The target is a DUF433 domain-containing protein from Anaerolinea sp., and the binder is an 81-residue minibinder with three helices. Nothing here is measured: every structure and every effect on binding is a prediction.

Target sequence: MVMATGTSIQTLIESIPGVYGGTPRLARSGLPILQLAADYESGMRLAEFHEAYPEIDDESLHAGIAYYLLNRAAIDEELRVRREEALADFAECEARRAAESA

Starting design: MAVEVLRQAVRSYRRGLAFLKRRKGKDPKRSYNIALNFLIFLTDLIDDFKGDEDPEVKALLKALKELARDTFELLREIEEQ

Structure prediction before any mutation:
Amino acid sequence: MVMATGTSIQTLIESIPGVYGGTPRLARSGLPILQLAADYESGMRLAEFHEAYPEIDDESLHAGIAYYLLNRAAIDEELRVRREEALADFAECEARRAAESA
Amino acid sequence: MAVEVLRQAVRSYRRGLAFLKRRKGKDPKRSYNIALNFLIFLTDLIDDFKGDEDPEVKALLKALKELARDTFELLREIEEQ
Repeated sequence: MVMATGTSIQTLIESIPGVYGGTPRLARSGLPILQLAADYESGMRLAEFHEAYPEIDDESLHAGIAYYLLNRAAIDEELRVRREEALADFAECEARRAAESA
Repeated sequence: MAVEVLRQAVRSYRRGLAFLKRRKGKDPKRSYNIALNFLIFLTDLIDDFKGDEDPEVKALLKALKELARDTFELLREIEEQ
């Protein structure tokens, strides 16, 4: 039997040079996989994803989660590094904003 | 291309921020972590396009910067709870 034609799950994920550093994103909605992974790691599940991102269809959301889980070690490390850098940057920006507003 | 990417981002983060504002009292630590991640990726996207001279890109970047400011203020509100 020849496999039935259907939409490949690969079409739901794409990378664009210069967008989010070329990291993969959901093709239809534009949500970066790093963002989806961070939200999922923070405890978001399907119902909350649909509430937060109502434009993301079910197949895209599941494809993104599967992509994250298949690449979890690498993505978790990238998230950890970015979070550490962001916390330092936001602390500096907060101090500067407070000093300027005083 | 750039314009469509940025339009998608503005729409998504606007809705995501509204979601966080509705739930911030239910699980503050989780809401804080999600909001922090919003800031990380908003900043990355703004940096990716900050040199673009297209007026439409500039307008969309202004909207993203406003979303980043609103997200930062949400983080402050959660910390003060």

The binder's first helix runs from the target's Val19 and Arg25 to its acidic Glu48, Glu51 and Glu55. The second lies across the middle of the site, meeting the target's Tyr20, Gln35, Met44 and Arg82, among others. The third rests against the target's Phe90 and Glu94. Each trial alters the best design so far and is compared with it.

Does changing glutamate 73 to isoleucine send predicted binding up, down or flat? Flat. Neither side chain at this third-helix position keeps a steady contact with the target, which probably explains why exchanging a charge for a hydrocarbon matters so little. Glu73 stays.

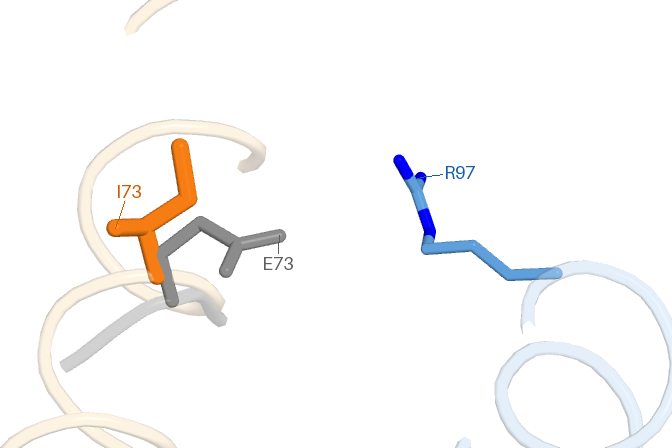
Glutamate 73 to isoleucine near the target's Arg97, with the old side chain in gray, the new one in orange and target residues in blue. Each close-up shows one of several predicted models, with close polar atoms joined by dashes; only those that persist from model to model count as bonds in the text.

Is the binder predicted to hold the target more strongly with phenylalanine 19 to asparagine? No, it appears to bind more weakly. Phe19, in the first helix, lies against the target's Glu48, Glu51 and Ala52, whereas the variant cannot be placed reliably. A small, polar amide may be a poor substitute for a broad ring, and Phe19 is kept.

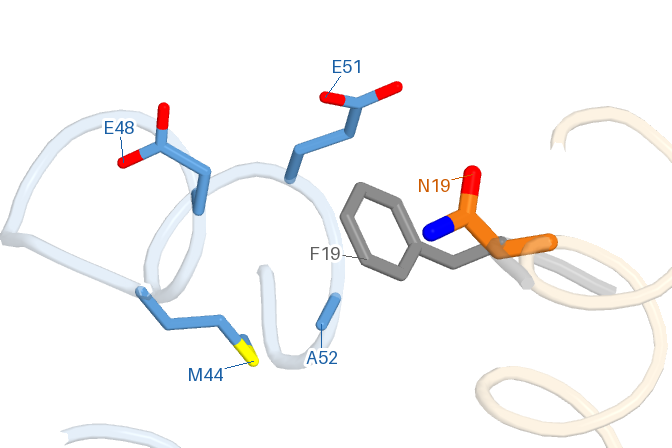
Phenylalanine 19 to asparagine, with the target's Met44, Glu48, Glu51 and Ala52.

True or false: leucine 36 to asparagine changes predicted binding very little. True. Leu36, in the second helix, nestles against the target's Arg83, Leu87 and Phe90, while asparagine only grazes Leu87. The binder's neighboring Asn37 gains hydrogen bonds to the target's Asp39 and the backbone of Ala38, which may offset the lost packing. The substitution is not carried forward.

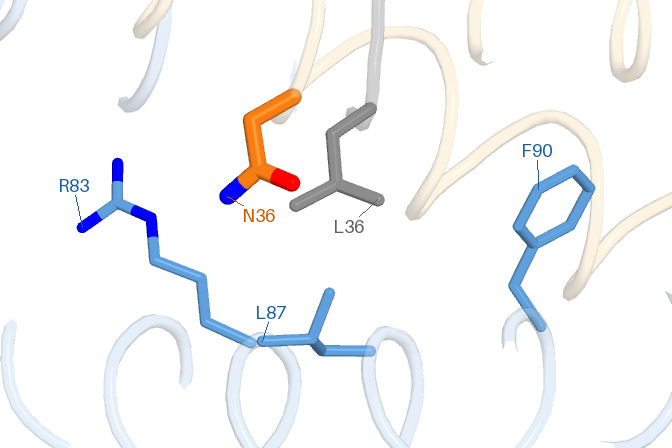
Leucine 36 to asparagine, with the target's Arg83, Leu87 and Phe90.

Up, down or flat: what does phenylalanine 19 to lysine do to modelled binding? Down. A positive charge might seem suited to the target's Glu48 and Glu51, but the variant has no dependable bound arrangement. Taken with the asparagine result, this suggests that the spot favors a nonpolar surface over a polar or charged group. Phe19 remains.

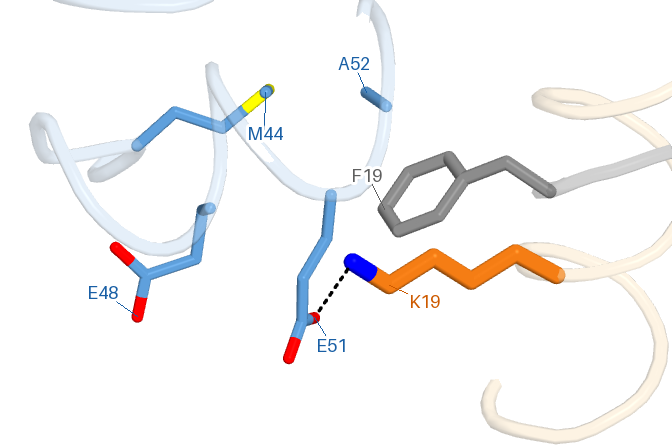
Phenylalanine 19 to lysine, with the target's Met44, Glu48, Glu51 and Ala52.

Is phenylalanine 49 to tryptophan expected to strengthen binding? No, it appears to weaken it. Phe49, in the second helix, touches Val19 in a target loop, and with tryptophan the binder's placement becomes uncertain. The larger ring may not fit, though no contacts are available to confirm this. Phe49 is retained.

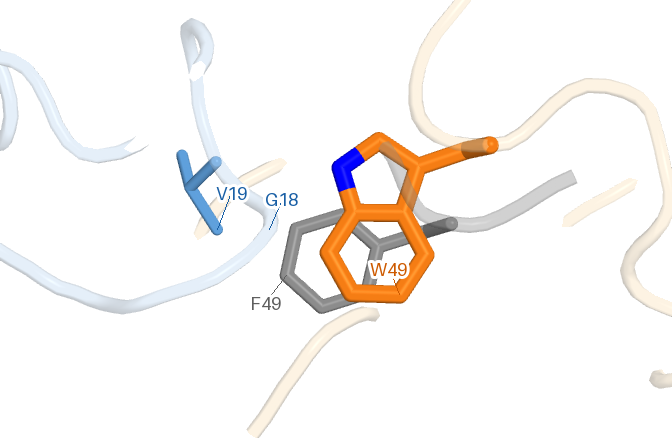
Phenylalanine 49 to tryptophan, with the target's Gly18 and Val19.

True or false: glutamine 8 to threonine, together with phenylalanine 19 to lysine, leaves predicted binding much as it is. False; it deteriorates. Gln8, in the first helix, hydrogen-bonds to the target's Arg25 and the backbone of Arg28, and Phe19 covers the patch around Ala52. The variant again lacks a trustworthy position on the target. Lys19 is already unfavorable alone, so the effect of the shorter threonine is unknown. Neither substitution is kept.

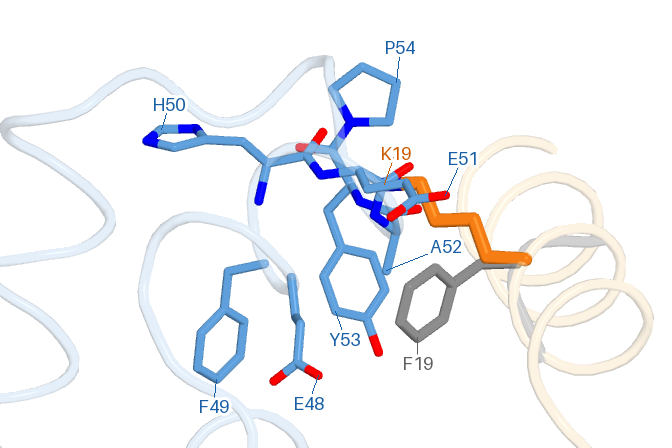
Phenylalanine 19 to lysine in the variant laid onto the earlier design's pose, with the target's Glu48 through Pro54.

With isoleucine 34 to methionine, is computed binding up, down or flat? Flat. Ile34, in the second helix, sits against the target's Ser42 and Met44. Methionine keeps the Met44 contact and trades Ser42 for Asp39, so either nonpolar side chain seems to serve. Ile34 stays.

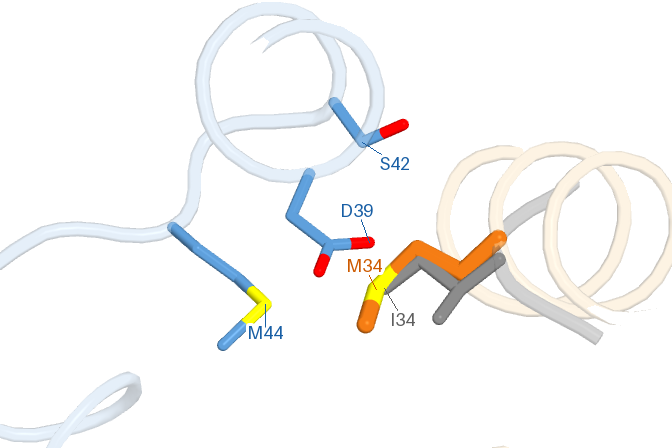
Isoleucine 34 to methionine, with the target's Asp39, Ser42 and Met44.

Does tyrosine 13 to glutamine give stronger predicted binding? Yes, it appears to. Tyr13, in the first helix, hydrogen-bonds to the target's Gln35, which glutamine hardly reaches. Meanwhile the binder's Asn37 gains hydrogen bonds to the target's Asp39, Ser42 and Ala38 backbone, although its Ser12 loses one to Glu55. Removing the ring may let the second helix settle differently, but similar Asn37 bonds appear with Asn36 without a net gain, so they may not be the whole explanation. This becomes the best design so far.

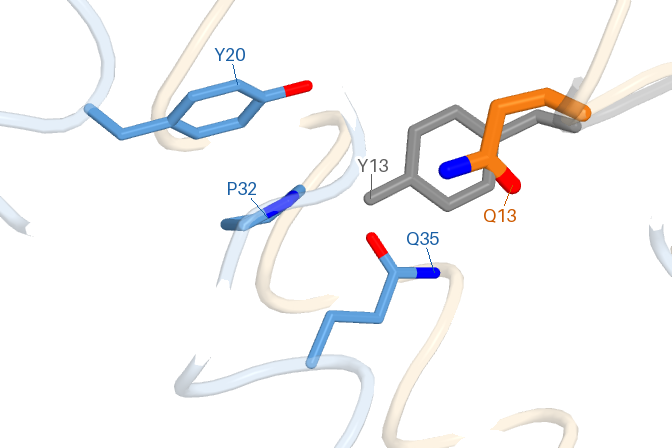
Tyrosine 13 to glutamine, with the target's Tyr20, Pro32 and Gln35.

True or false: arginine 23 to tyrosine makes little difference to modelled binding. False; it improves. In the best design so far, this first-helix arginine forms a salt bridge with the target's Glu51, whereas tyrosine merely brushes Glu48. The binder's Arg30 also loses its salt bridge to Glu48, and its Gln8 the hydrogen bond to Arg25. These contacts do not explain the gain, but Tyr23 is carried forward.

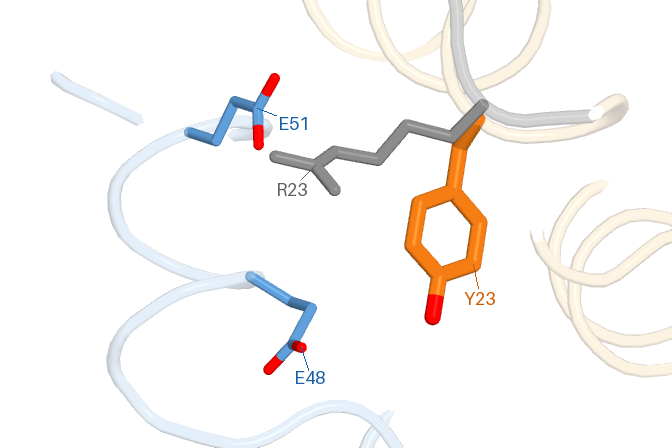
Arginine 23 to tyrosine, with the target's Glu48 and Glu51.

Does arginine 22 to tyrosine move predicted binding up or down, or leave it flat? Down. Arg22 pairs with the target's Glu51, and tyrosine makes only glancing contact there. With the neighboring Arg23 already gone, this positive charge may be harder to spare beside the acidic patch. Arg22 is kept.

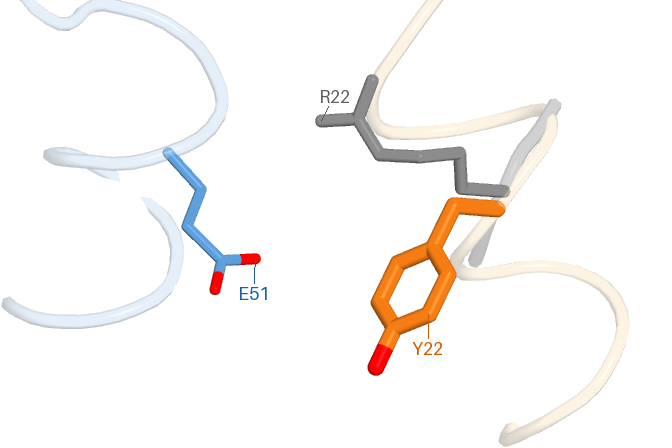
Arginine 22 to tyrosine, with the target's Glu51.

Is leucine 75 to methionine predicted to bind the target more strongly? Yes, it appears so. Both side chains reach from the third helix to the target's Phe90, and the longer, more flexible methionine may fit the ring better. Elsewhere, the binder's Gln8 regains its bond to the target's Arg25 and its Ile40 meets Arg83, though its Glu79 comes near the like-charged Glu94. Met75 joins the best design so far.

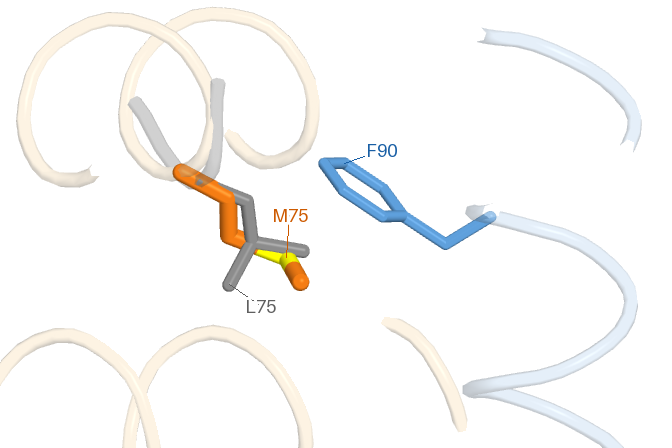
Leucine 75 to methionine, with the target's Phe90.

True or false: aspartate 44 to glutamate has little effect on computed binding. True. Both acids form a salt bridge from the second helix to the target's Arg82. The longer glutamate also touches the target's Tyr20 and hydrogen-bonds to the backbone of Gly21, without a clear benefit. The shared charge pairing may be what counts, and Asp44 stays.

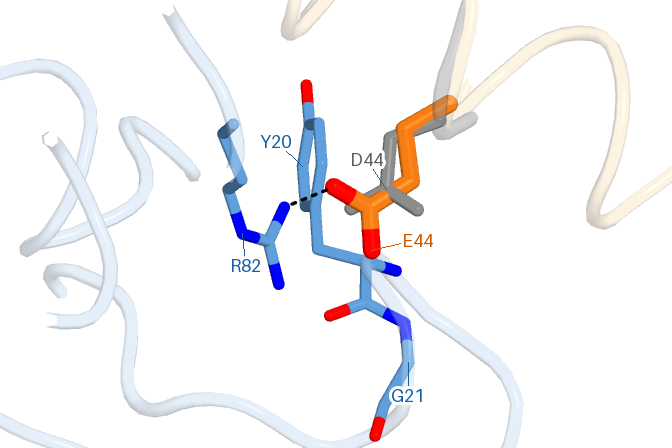
Aspartate 44 to glutamate, with the target's Tyr20, Gly21 and Arg82.

Up, down or flat: where does predicted binding go with leucine 45 to tryptophan? Down. Leu45, in the second helix, rests on the target's Tyr20, and tryptophan reaches Pro32 as well. However, the binder's Phe41 loses Pro32, its Asp48 loses packing against Gly18, and its Gln8 loses the bond to the Arg28 backbone. The bulky ring seems to displace its neighbors, and Leu45 is retained.

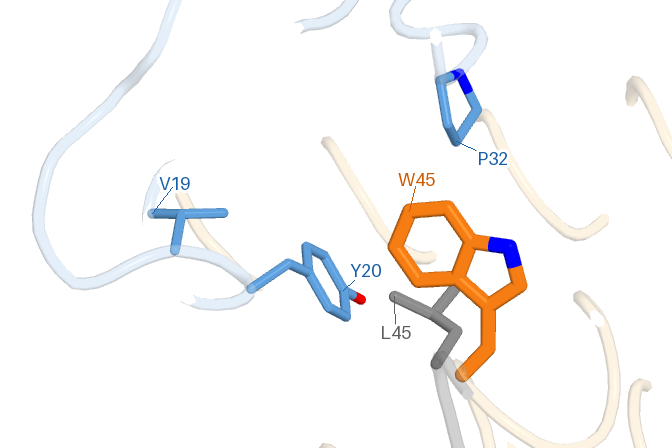
Leucine 45 to tryptophan, with the target's Val19, Tyr20 and Pro32.

Is serine 12 to methionine expected to tighten binding? Yes, it appears to bind more strongly. Ser12, in the first helix, offers a hydrogen bond to the target's Glu55, while methionine extends to Leu31 and Tyr53. Covering these largely nonpolar side chains is plausibly worth more than a hydrogen bond that competes with water. Met12 is carried forward.

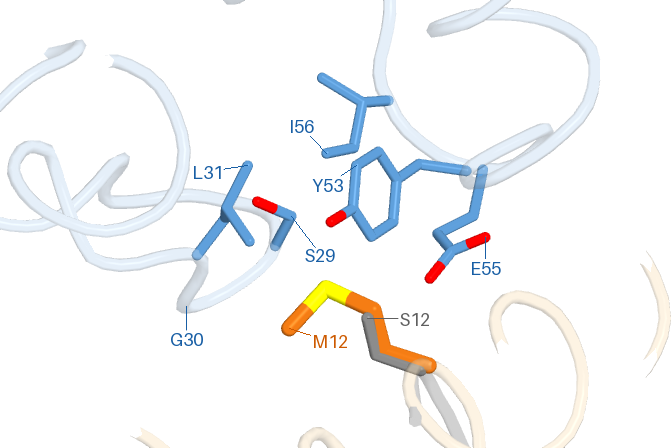
Serine 12 to methionine, with the target's Ser29, Leu31, Tyr53 and Glu55.

True or false: arginine 30 to glutamate scarcely alters predicted binding. False; it deteriorates. Arg30, in the second helix, hydrogen-bonds to the backbone of the target's Ser42 and touches Gly43. Glutamate lies against both but lacks the bond. It also brings negative charge toward the target's Glu48, which is likely unfavorable. The substitution is dropped.

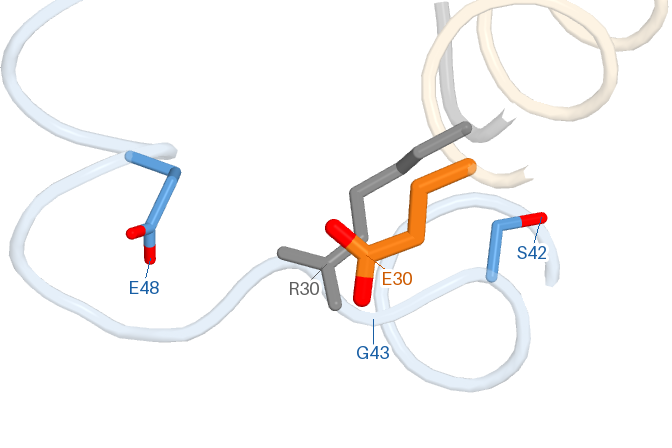
Arginine 30 to glutamate, with the target's Ser42, Gly43 and Glu48.

For phenylalanine 41 to glutamate, is modelled binding up, down or flat? Down, by a large margin. Phe41, in the middle of the second helix, fits against the target's Pro32, Leu34 and Gln35. Glutamate touches Tyr20 and Pro32 and forms a salt bridge with Arg82, but gives up Leu34 and Gln35, and the binder's Asn37 loses its bonds to Ala38 and Asp39. The new charge pair apparently cannot repay the loss of a ring in these nonpolar surroundings. Phe41 stays.

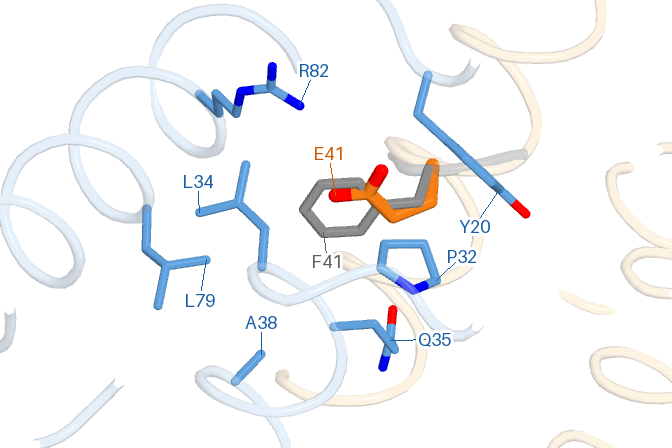
Phenylalanine 41 to glutamate, with the target's Tyr20, Pro32, Leu34, Gln35 and Arg82.

Do arginine 30 to lysine and phenylalanine 72 to lysine together give stronger predicted binding? Yes, they appear to. Lys30 hydrogen-bonds to the backbone of the target's Gly43 instead of Ser42, touches Met44 and forms a salt bridge with Glu48, consistent with a preference for positive charge here. In the third helix, Lys72 keeps Phe72's contact with the target's Phe90 but loses Cys93. Neither substitution is tested alone, so the gain belongs to the pair, and both are kept.

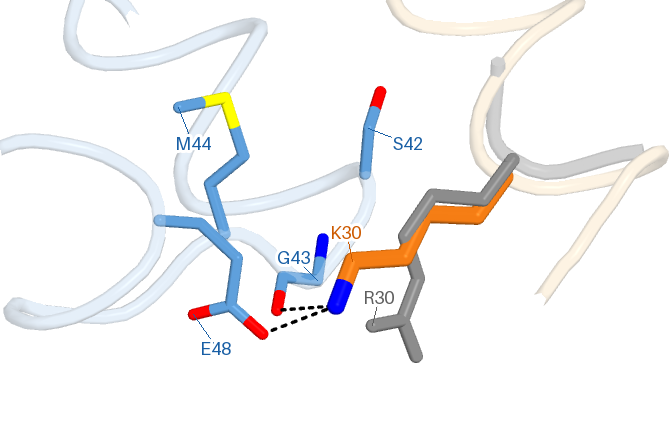
Arginine 30 to lysine, with the target's Ser42, Gly43, Met44 and Glu48.

That variant is the best design overall, carrying Met12, Gln13, Tyr23, Lys30, Lys72 and Met75. It is predicted to bind far better than the starting design, and its interface is modelled with confidence.

Final design: MAVEVLRQAVRMQRRGLAFLKRYKGKDPKKSYNIALNFLIFLTDLIDDFKGDEDPEVKALLKALKELARDTKELMREIEEQ

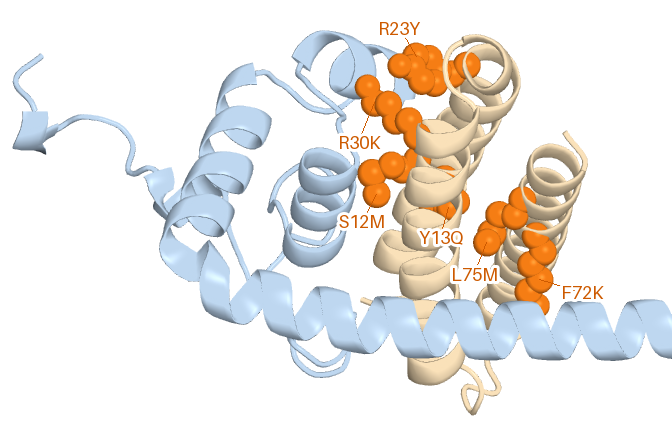
The whole final complex, with the target in pale blue, the binder in pale orange and the side chains that differ from the start as orange spheres.

For this target, the predictions favor well-fitted nonpolar side chains at the main contacts. Binder Phe41 belongs against the target's Pro32, Leu34 and Gln35, and Phe19 over its Glu48, Glu51 and Ala52. Methionine suits binder position 12, beside the target's Leu31 and Tyr53, and position 75, beside Phe90.

Around these, the favored designs place positive side chains at binder positions 22 and 30, near the target's Glu51 and Glu48, and an acid at 44, facing Arg82. They also keep the hydrogen bonds made by binder Asn37 and Asp48, though neither position is varied. Glutamine at 13 and tyrosine at 23 are preferred despite little direct contact, while positions 34, 36 and 73 tolerate the alternatives tried.

The predictions argue against asparagine or lysine at binder position 19, tyrosine at 22, tryptophan at 45 or 49, and glutamate at 30 or, above all, at 41.